# Reshaping a minibinder against a tRNA methyltransferase

Our target is the tRNA (guanine-N(7)-)-methyltransferase of Candidatus Bipolaricaulota, or possibly one domain of it.

Target sequence: MRAPRLCGEQVHEGKSGRRGPRTTDSSGCPVCAWRPRRRRKTEYPSGVEFARYLVHPERWERLPADWPGLFGREARLAVEVGFGNGEFLAGASQEHPDWNWVGFETSLTCIVKAGRKLARAGAENVRLARAEGRFALRELFPDETVGRVFVHFPCPWPKTRHAERRVMDSDFSRTLSAVLTPGGSVELTTDVRAYAQDVGQVLAAQGFRVVGPAPVDVAGPGTRYEAKWRAQGRGIWRVTADRGQRGSTLRTAEGAMPHVRIRSVAKRDAVEQLVGLRESWPGGAFAVQGAFFSPDGRATLLRTFASDDGYQQHYLLVVAREQEGTMVKLDGAATPFRTPAVKRSVAAVAAALEER

Starting binder: MSLKDEYDELLDFIDKVGGYSDELRDLLEEFIEEDFEDARYLFFQLLFDEIRNTKDEEEAEKLLKLYFKFKEFTEKFDENDDDYF

Here is the predicted structure of the unmutated complex.
Amino acid sequence: MRAPRLCGEQVHEGKSGRRGPRTTDSSGCPVCAWRPRRRRKTEYPSGVEFARYLVHPERWERLPADWPGLFGREARLAVEVGFGNGEFLAGASQEHPDWNWVGFETSLTCIVKAGRKLARAGAENVRLARAEGRFALRELFPDETVGRVFVHFPCPWPKTRHAERRVMDSDFSRTLSAVLTPGGSVELTTDVRAYAQDVGQVLAAQGFRVVGPAPVDVAGPGTRYEAKWRAQGRGIWRVTADRGQRGSTLRTAEGAMPHVRIRSVAKRDAVEQLVGLRESWPGGAFAVQGAFFSPDGRATLLRTFASDDGYQQHYLLVVAREQEGTMVKLDGAATPFRTPAVKRSVAAVAAALEER
Amino acid sequence: MSLKDEYDELLDFIDKVGGYSDELRDLLEEFIEEDFEDARYLFFQLLFDEIRNTKDEEEAEKLLKLYFKFKEFTEKFDENDDDYF
């Protein structure tokens, strides 16, 4: 990481000088008025090259997304659910530069590592997003737009006694049947043969044409991981399934950021009483679980939970003092997808503050 | 307090953050140099992840102070920050 430096260490008086802060140059190094340099928008600093691959669909107001517009071209669309450190995306995007690749992962650490790997490879046809992949496929892609879906070694649970909650279920298979193109396919790879068999059954029940589970043959050690698994006596199993009849799915995450202005200035004790506010109904719930007051007393962050038909989100609501009232809105640092329970939580917090 | 003083304070706070300190530092530099909206948003995302994952209330308060300091800094450095609140 590089901080601005004094004389002699930084490019000074830039030719990019339409505006802009600069550190002093070495030729005129008397008293330095510190200002950061501005770069042209087409240049990325080396330290944050990973950010160029990231998109933030939880901030988008219109869903599903226009993926050809986002990539700037029409191409076959391929999605990896749970891309880990990005090894598959990096290789596959190079092998298929004529495809548009989208990856979903929930770990920001993995996303940063994958983005750095893609930057080093010079990839130009990949976008990464932080989202749970099954939800993302349902909400972010129009019907019949995804040509290929890849699921590799589904999300590792440290303990296997909860295997029943793994990625492929009837809801996900229904999502796949809706968003895959005619002739589109899903490919799942795992080291658990019984799970591969279950995946095949779930997809077949949804009308997919299933091939496998079949062992993955590599003429020699293909990767360090494959060689390691073979040395441990583990098999690698693959299921490939082509879409049959088109399914349907219901999308729930859309729209403008919810906010409510109330006329009263919220008192601290009224905001504190919001902790514990909860509602539940068929198919949904939310709960305010905690409050964090800003040091200047002008805002409070409410740690909030919402569930929409089993999809769970943790996010922050903001209760902010304004000149003549109070604003209740979603926080920009932890923006959730705007599912019905999330929208309802904003309204409920505002209503509770108005009653006080 | 000057913008430089606030920047230096942010750097000091970032050095105290756990697993993302290098990433946060890089993103702060990107925001300053390019006004890169995705860098600002990812800074908040990484910081919020650390806040969510810490079990120590004292550490959580430190991270929340950094959160509010960065928010204030970005508002002073840039004209508008409406899209984040």

Every structure and binding outcome we discuss is a computed prediction, and none has been measured experimentally.

## Helix 3 and the residues leading into it

We begin with four binder mutations: R25K, E33D, F36T and F48R. R25 has no lasting target contact, E33 forms a salt bridge with target R39, F36 rests on target Y44 and A51, and F48 lies against target L316 and A334. Predicted affinity hardly moves. D33 and T36 give up the old contacts, while R48 hydrogen-bonds to the backbone of target A334. Gains may offset losses in the shifted pose. We keep the starting design as our baseline, the best design so far.

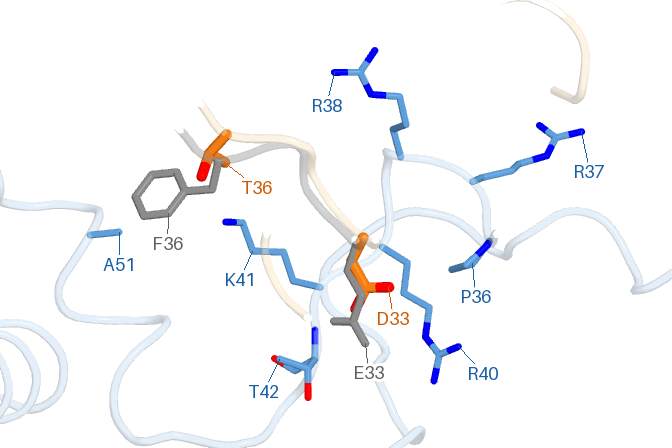
E33D and F36T near target R38, K41 and A51, with old side chains in gray, new ones in orange and target residues in blue. Throughout, dashed lines are the polar contacts of just the one model drawn; the text counts only contacts that most of the models share.

Now take E34D, Y41F and L46D. In the baseline, E34 touches target R39 and K41, and L46 leans on target L108. Y41 lies across target H56, E58 and R59, hydrogen-bonding to E58. This variant underperforms in silico, with no reliable pose to inspect. Losing the tyrosine hydroxyl could matter, as could putting a charge beside a leucine, but we cannot separate the effects.

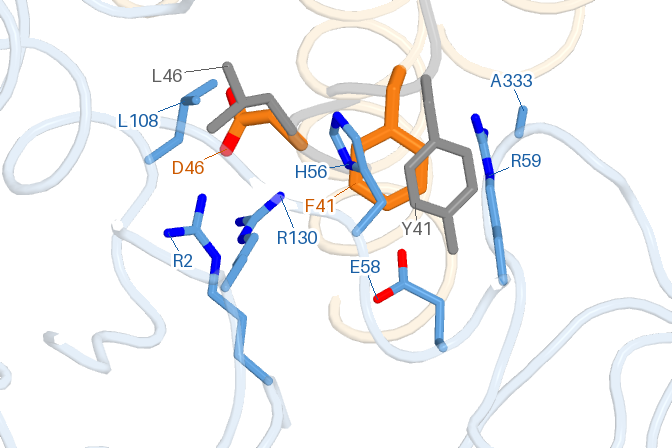
Y41F and L46D with target H56, E58, R59 and L108.

What about Y41D alone, replacing that same tyrosine at target H56, E58 and R59? It is predicted to weaken binding. Again the placement is uncertain, but aspartate lacks the ring's broad surface and would probably bring negative charge close to target E58.

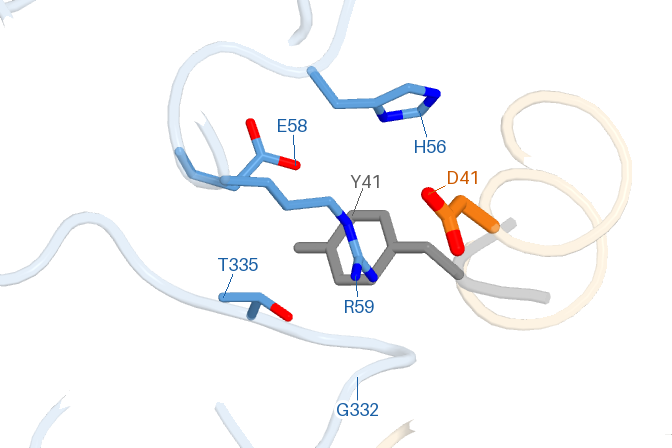
Y41D beside target H56, E58 and R59.

Further along helix 3, F48Y adds a hydroxyl to the ring that meets target L316 and A334. The variant ranks level with the baseline. Tyrosine keeps both partners, which suggests that either ring fits here.

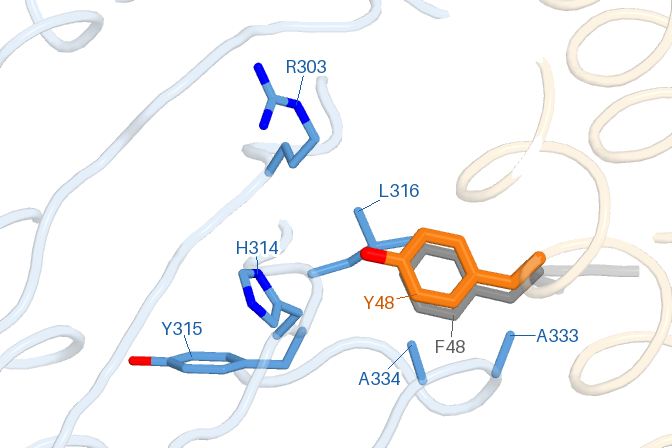
F48Y with target L316 and A334.

Next come L42T and F85Q. L42 nestles against target F50 and L54, whereas F85, at the binder's tail, has no regular partner. Predicted affinity rises. T42 touches target F50 and A51, and Q85 stays free. As the pose adjusts, binder L3 reaches target P30 and V31, and binder Y7 reaches target P36. A smaller residue at 42 may let the binder settle differently, though neither mutation is tested alone. Both enter the baseline.

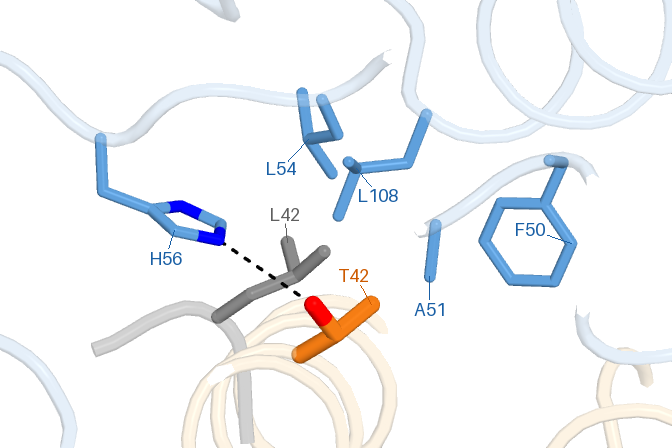
L42T among target F50, A51, L54 and H56.

## The flanking helices and the center of helix 3

On that baseline we combine I32V, E34R, F36D and K71R. I32 sits on target P36, E34 grazes target R38, F36 touches target A51, and K71 has no consistent partner. The set is predicted to stabilize the complex, and we carry all four forward. V32 now meets target W34, R34 and D36 make no lasting contact, and R71 forms a salt bridge with target D331. Binder Y41 also gains target G332 and T335, and binder F68 gains target F293. The salt bridge is a plausible contributor, but the credit belongs to the group.

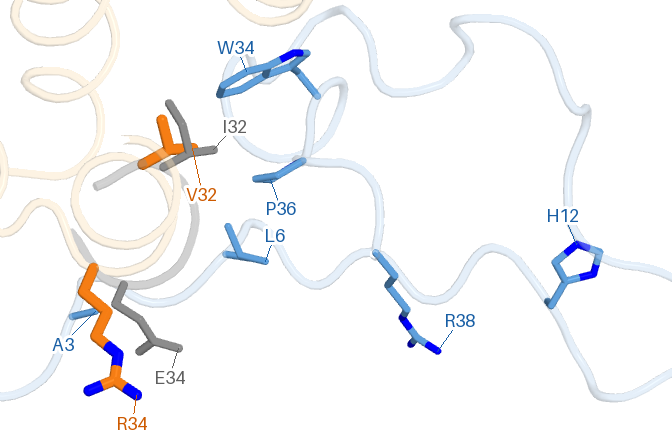
E34R and I32V near target W34, P36 and R38.

Consider L3Y, R25E and F48V. L3 only brushes target W34, R25 remains unengaged, and F48 now covers target H314, Y315, L316 and A334. Predicted affinity falls sharply, and no trustworthy pose emerges. Valine may be too short to span that patch, although the other mutations could share responsibility.

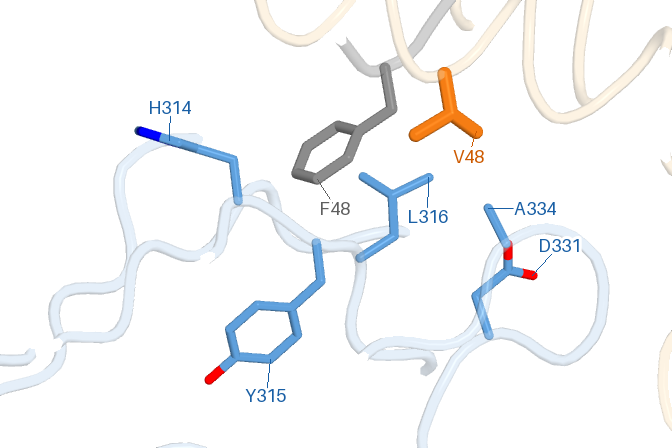
F48V with target H314, Y315, L316 and A334.

E29T changes a helix 2 residue with no steady hold on the target. In silico, it performs much like the baseline. Threonine finds no partner either, so this position probably contributes little.

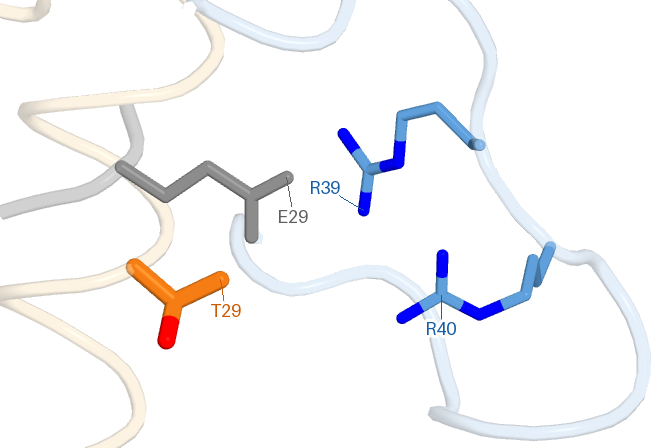
E29T near target R39 and R40.

With Q45M, we replace a helix 3 glutamine that hydrogen-bonds to target E58. This mutation is predicted to strengthen binding. Methionine lies against target H56, L108 and R130, and binder D26 picks up target G47. A flexible, nonpolar side chain apparently gains more by filling this space than glutamine gains from its hydrogen bond. M45 joins the baseline.

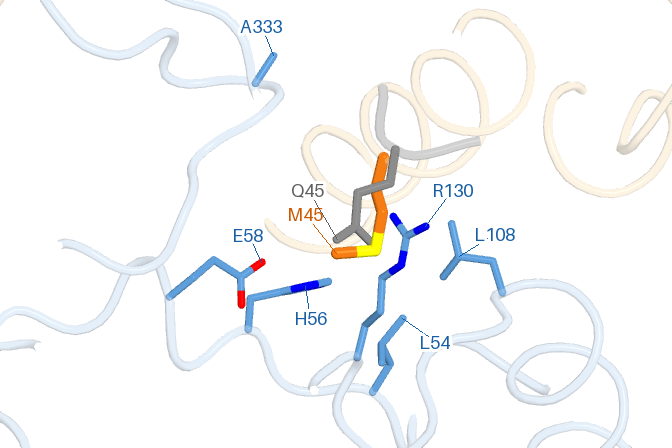
Q45M among target H56, E58, L108 and R130.

Next door, F44N replaces a ring that rests on target A333. The ranking is essentially unchanged. Asparagine touches the same alanine, suggesting that so small a partner needs no large ring. For now, the baseline keeps F44.

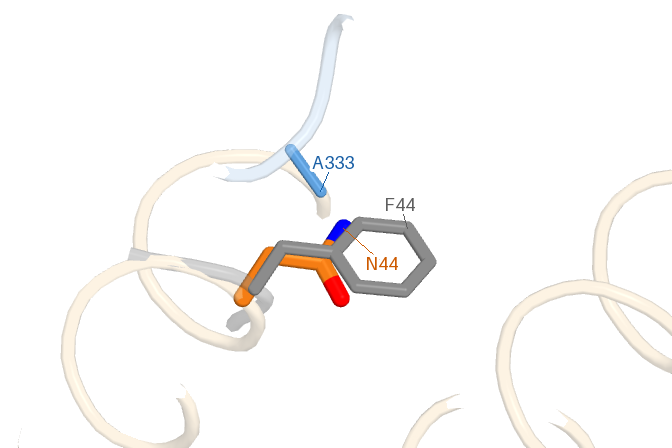
F44N beside target A333.

Now we try D8E, E29S, E33D and L46M. D8 and E29 have no stable partners, E33 skims target P36, and L46 contacts target L108. Predicted affinity holds about steady, so the baseline stands. E8 and S29 remain free, D33 grazes target P36, R37 and R39, and M46 touches both F50 and L108 on the target. Methionine seems to preserve leucine's hydrophobic role.

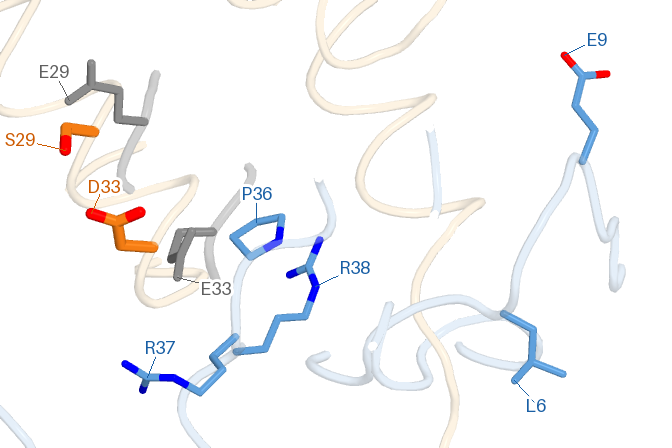
E33D and E29S near target P36, R37 and R38.

L46P changes only that leucine facing target L108. The variant ranks far worse. Proline still touches L108, and binder T42 even gains contacts, but binder Y20 loses its hydrogen bonds to target T109 and binder E23 leaves target F50. Proline cannot donate a backbone hydrogen bond, so it probably distorts helix 3 and unsettles the neighboring parts of the interface.

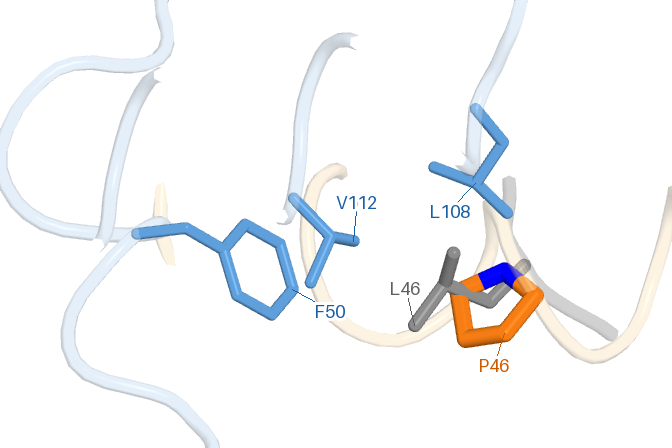
L46P with target F50, L108 and V112.

## Helix 2 and its neighbors

Here we combine D26E, F44N and Y67L. D26 touches target G47, and F44 rests on target A333. Y67 contacts target L301, L316 and A333 and hydrogen-bonds to target D331. The combination outperforms the baseline in silico and replaces it. E26 lies against target V48 and forms a salt bridge with target R116, N44 keeps A333, and L67 scarcely reaches target L301. Since F44N alone was neutral, glutamate's extra reach is an attractive explanation, but we cannot separate it from Y67L.

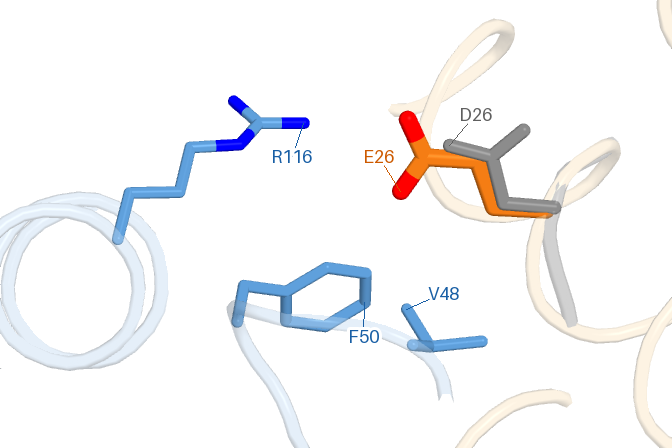
D26E with target V48, F50 and R116, the old binder overlaid on the new pose.

Take L27I, E33G and F48R. L27 contacts target V48 and F50, E33 lightly touches target R38 and R39, and F48 still covers target H314, Y315, L316 and A334. These mutations are predicted to destabilize the complex severely. In a different pose, I27 keeps only F50 and G33 has no partner. R48 loses H314 and Y315 but forms a salt bridge with target D331. Our earlier variant containing F48R was neutral, so arginine alone is not an established cause. Reduced packing and a helix loosened by glycine may both matter.

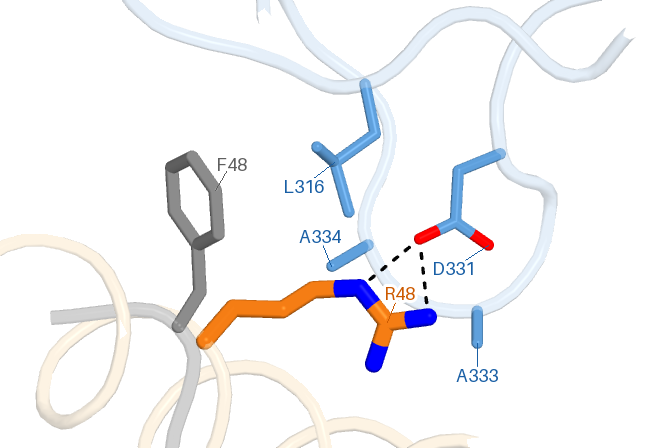
F48R with target L316, D331 and A334, the old binder overlaid on the new pose.

With R34W and E37Q, we replace an arginine that just reaches target T42 and a glutamate paired with target R59. The variant ranks about even with the baseline. W34 settles against target Y44, while Q37 loses the salt bridge. The two effects may cancel, and neither mutation is kept.

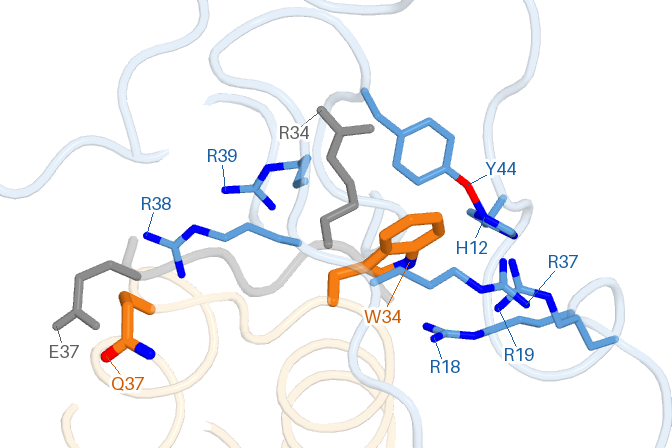
R34W and E37Q near target R38, R39 and Y44.

## The interface as a whole

The best design carries D26E, I32V, E34R, F36D, L42T, F44N, Q45M, Y67L, K71R and F85Q. It ranks far better than the start, and its interface is predicted with confidence.

Final binder: MSLKDEYDELLDFIDKVGGYSDELRELLEEFVERDDEDARYTFNMLLFDEIRNTKDEEEAEKLLKLLFKFREFTEKFDENDDDYQ

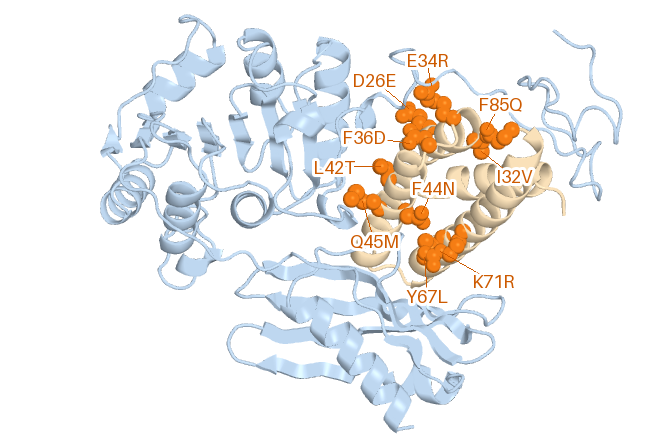
The final complex, with the target in pale blue, the binder in pale orange and the changed side chains as orange spheres.

So what does this target want? The predictions favor an intact helix 3 at the center. That means tyrosine at binder position 41 against target H56, E58 and R59, methionine at 45 and leucine or methionine at 46 beside target L108, and an aromatic ring at 48 over target L316 and A334. Smaller polar residues fit at 42 and 44.

Around that center, the favored design keeps hydrophobic contacts from binder L27 to target V48 and F50, and from binder L64 and F68 to target F292. Binder Y20 hydrogen-bonds to target T109. Charges are matched too: binder E23 and E26 with target R116, binder D49 with target R130, and binder R71 with target D331. Most of these flanking contacts are not tested individually.

The predictions argue most directly against aspartate at 41 and proline at 46. Aspartate at 46, valine at 48 and glycine at 33 also warrant caution, although each appears only alongside other mutations.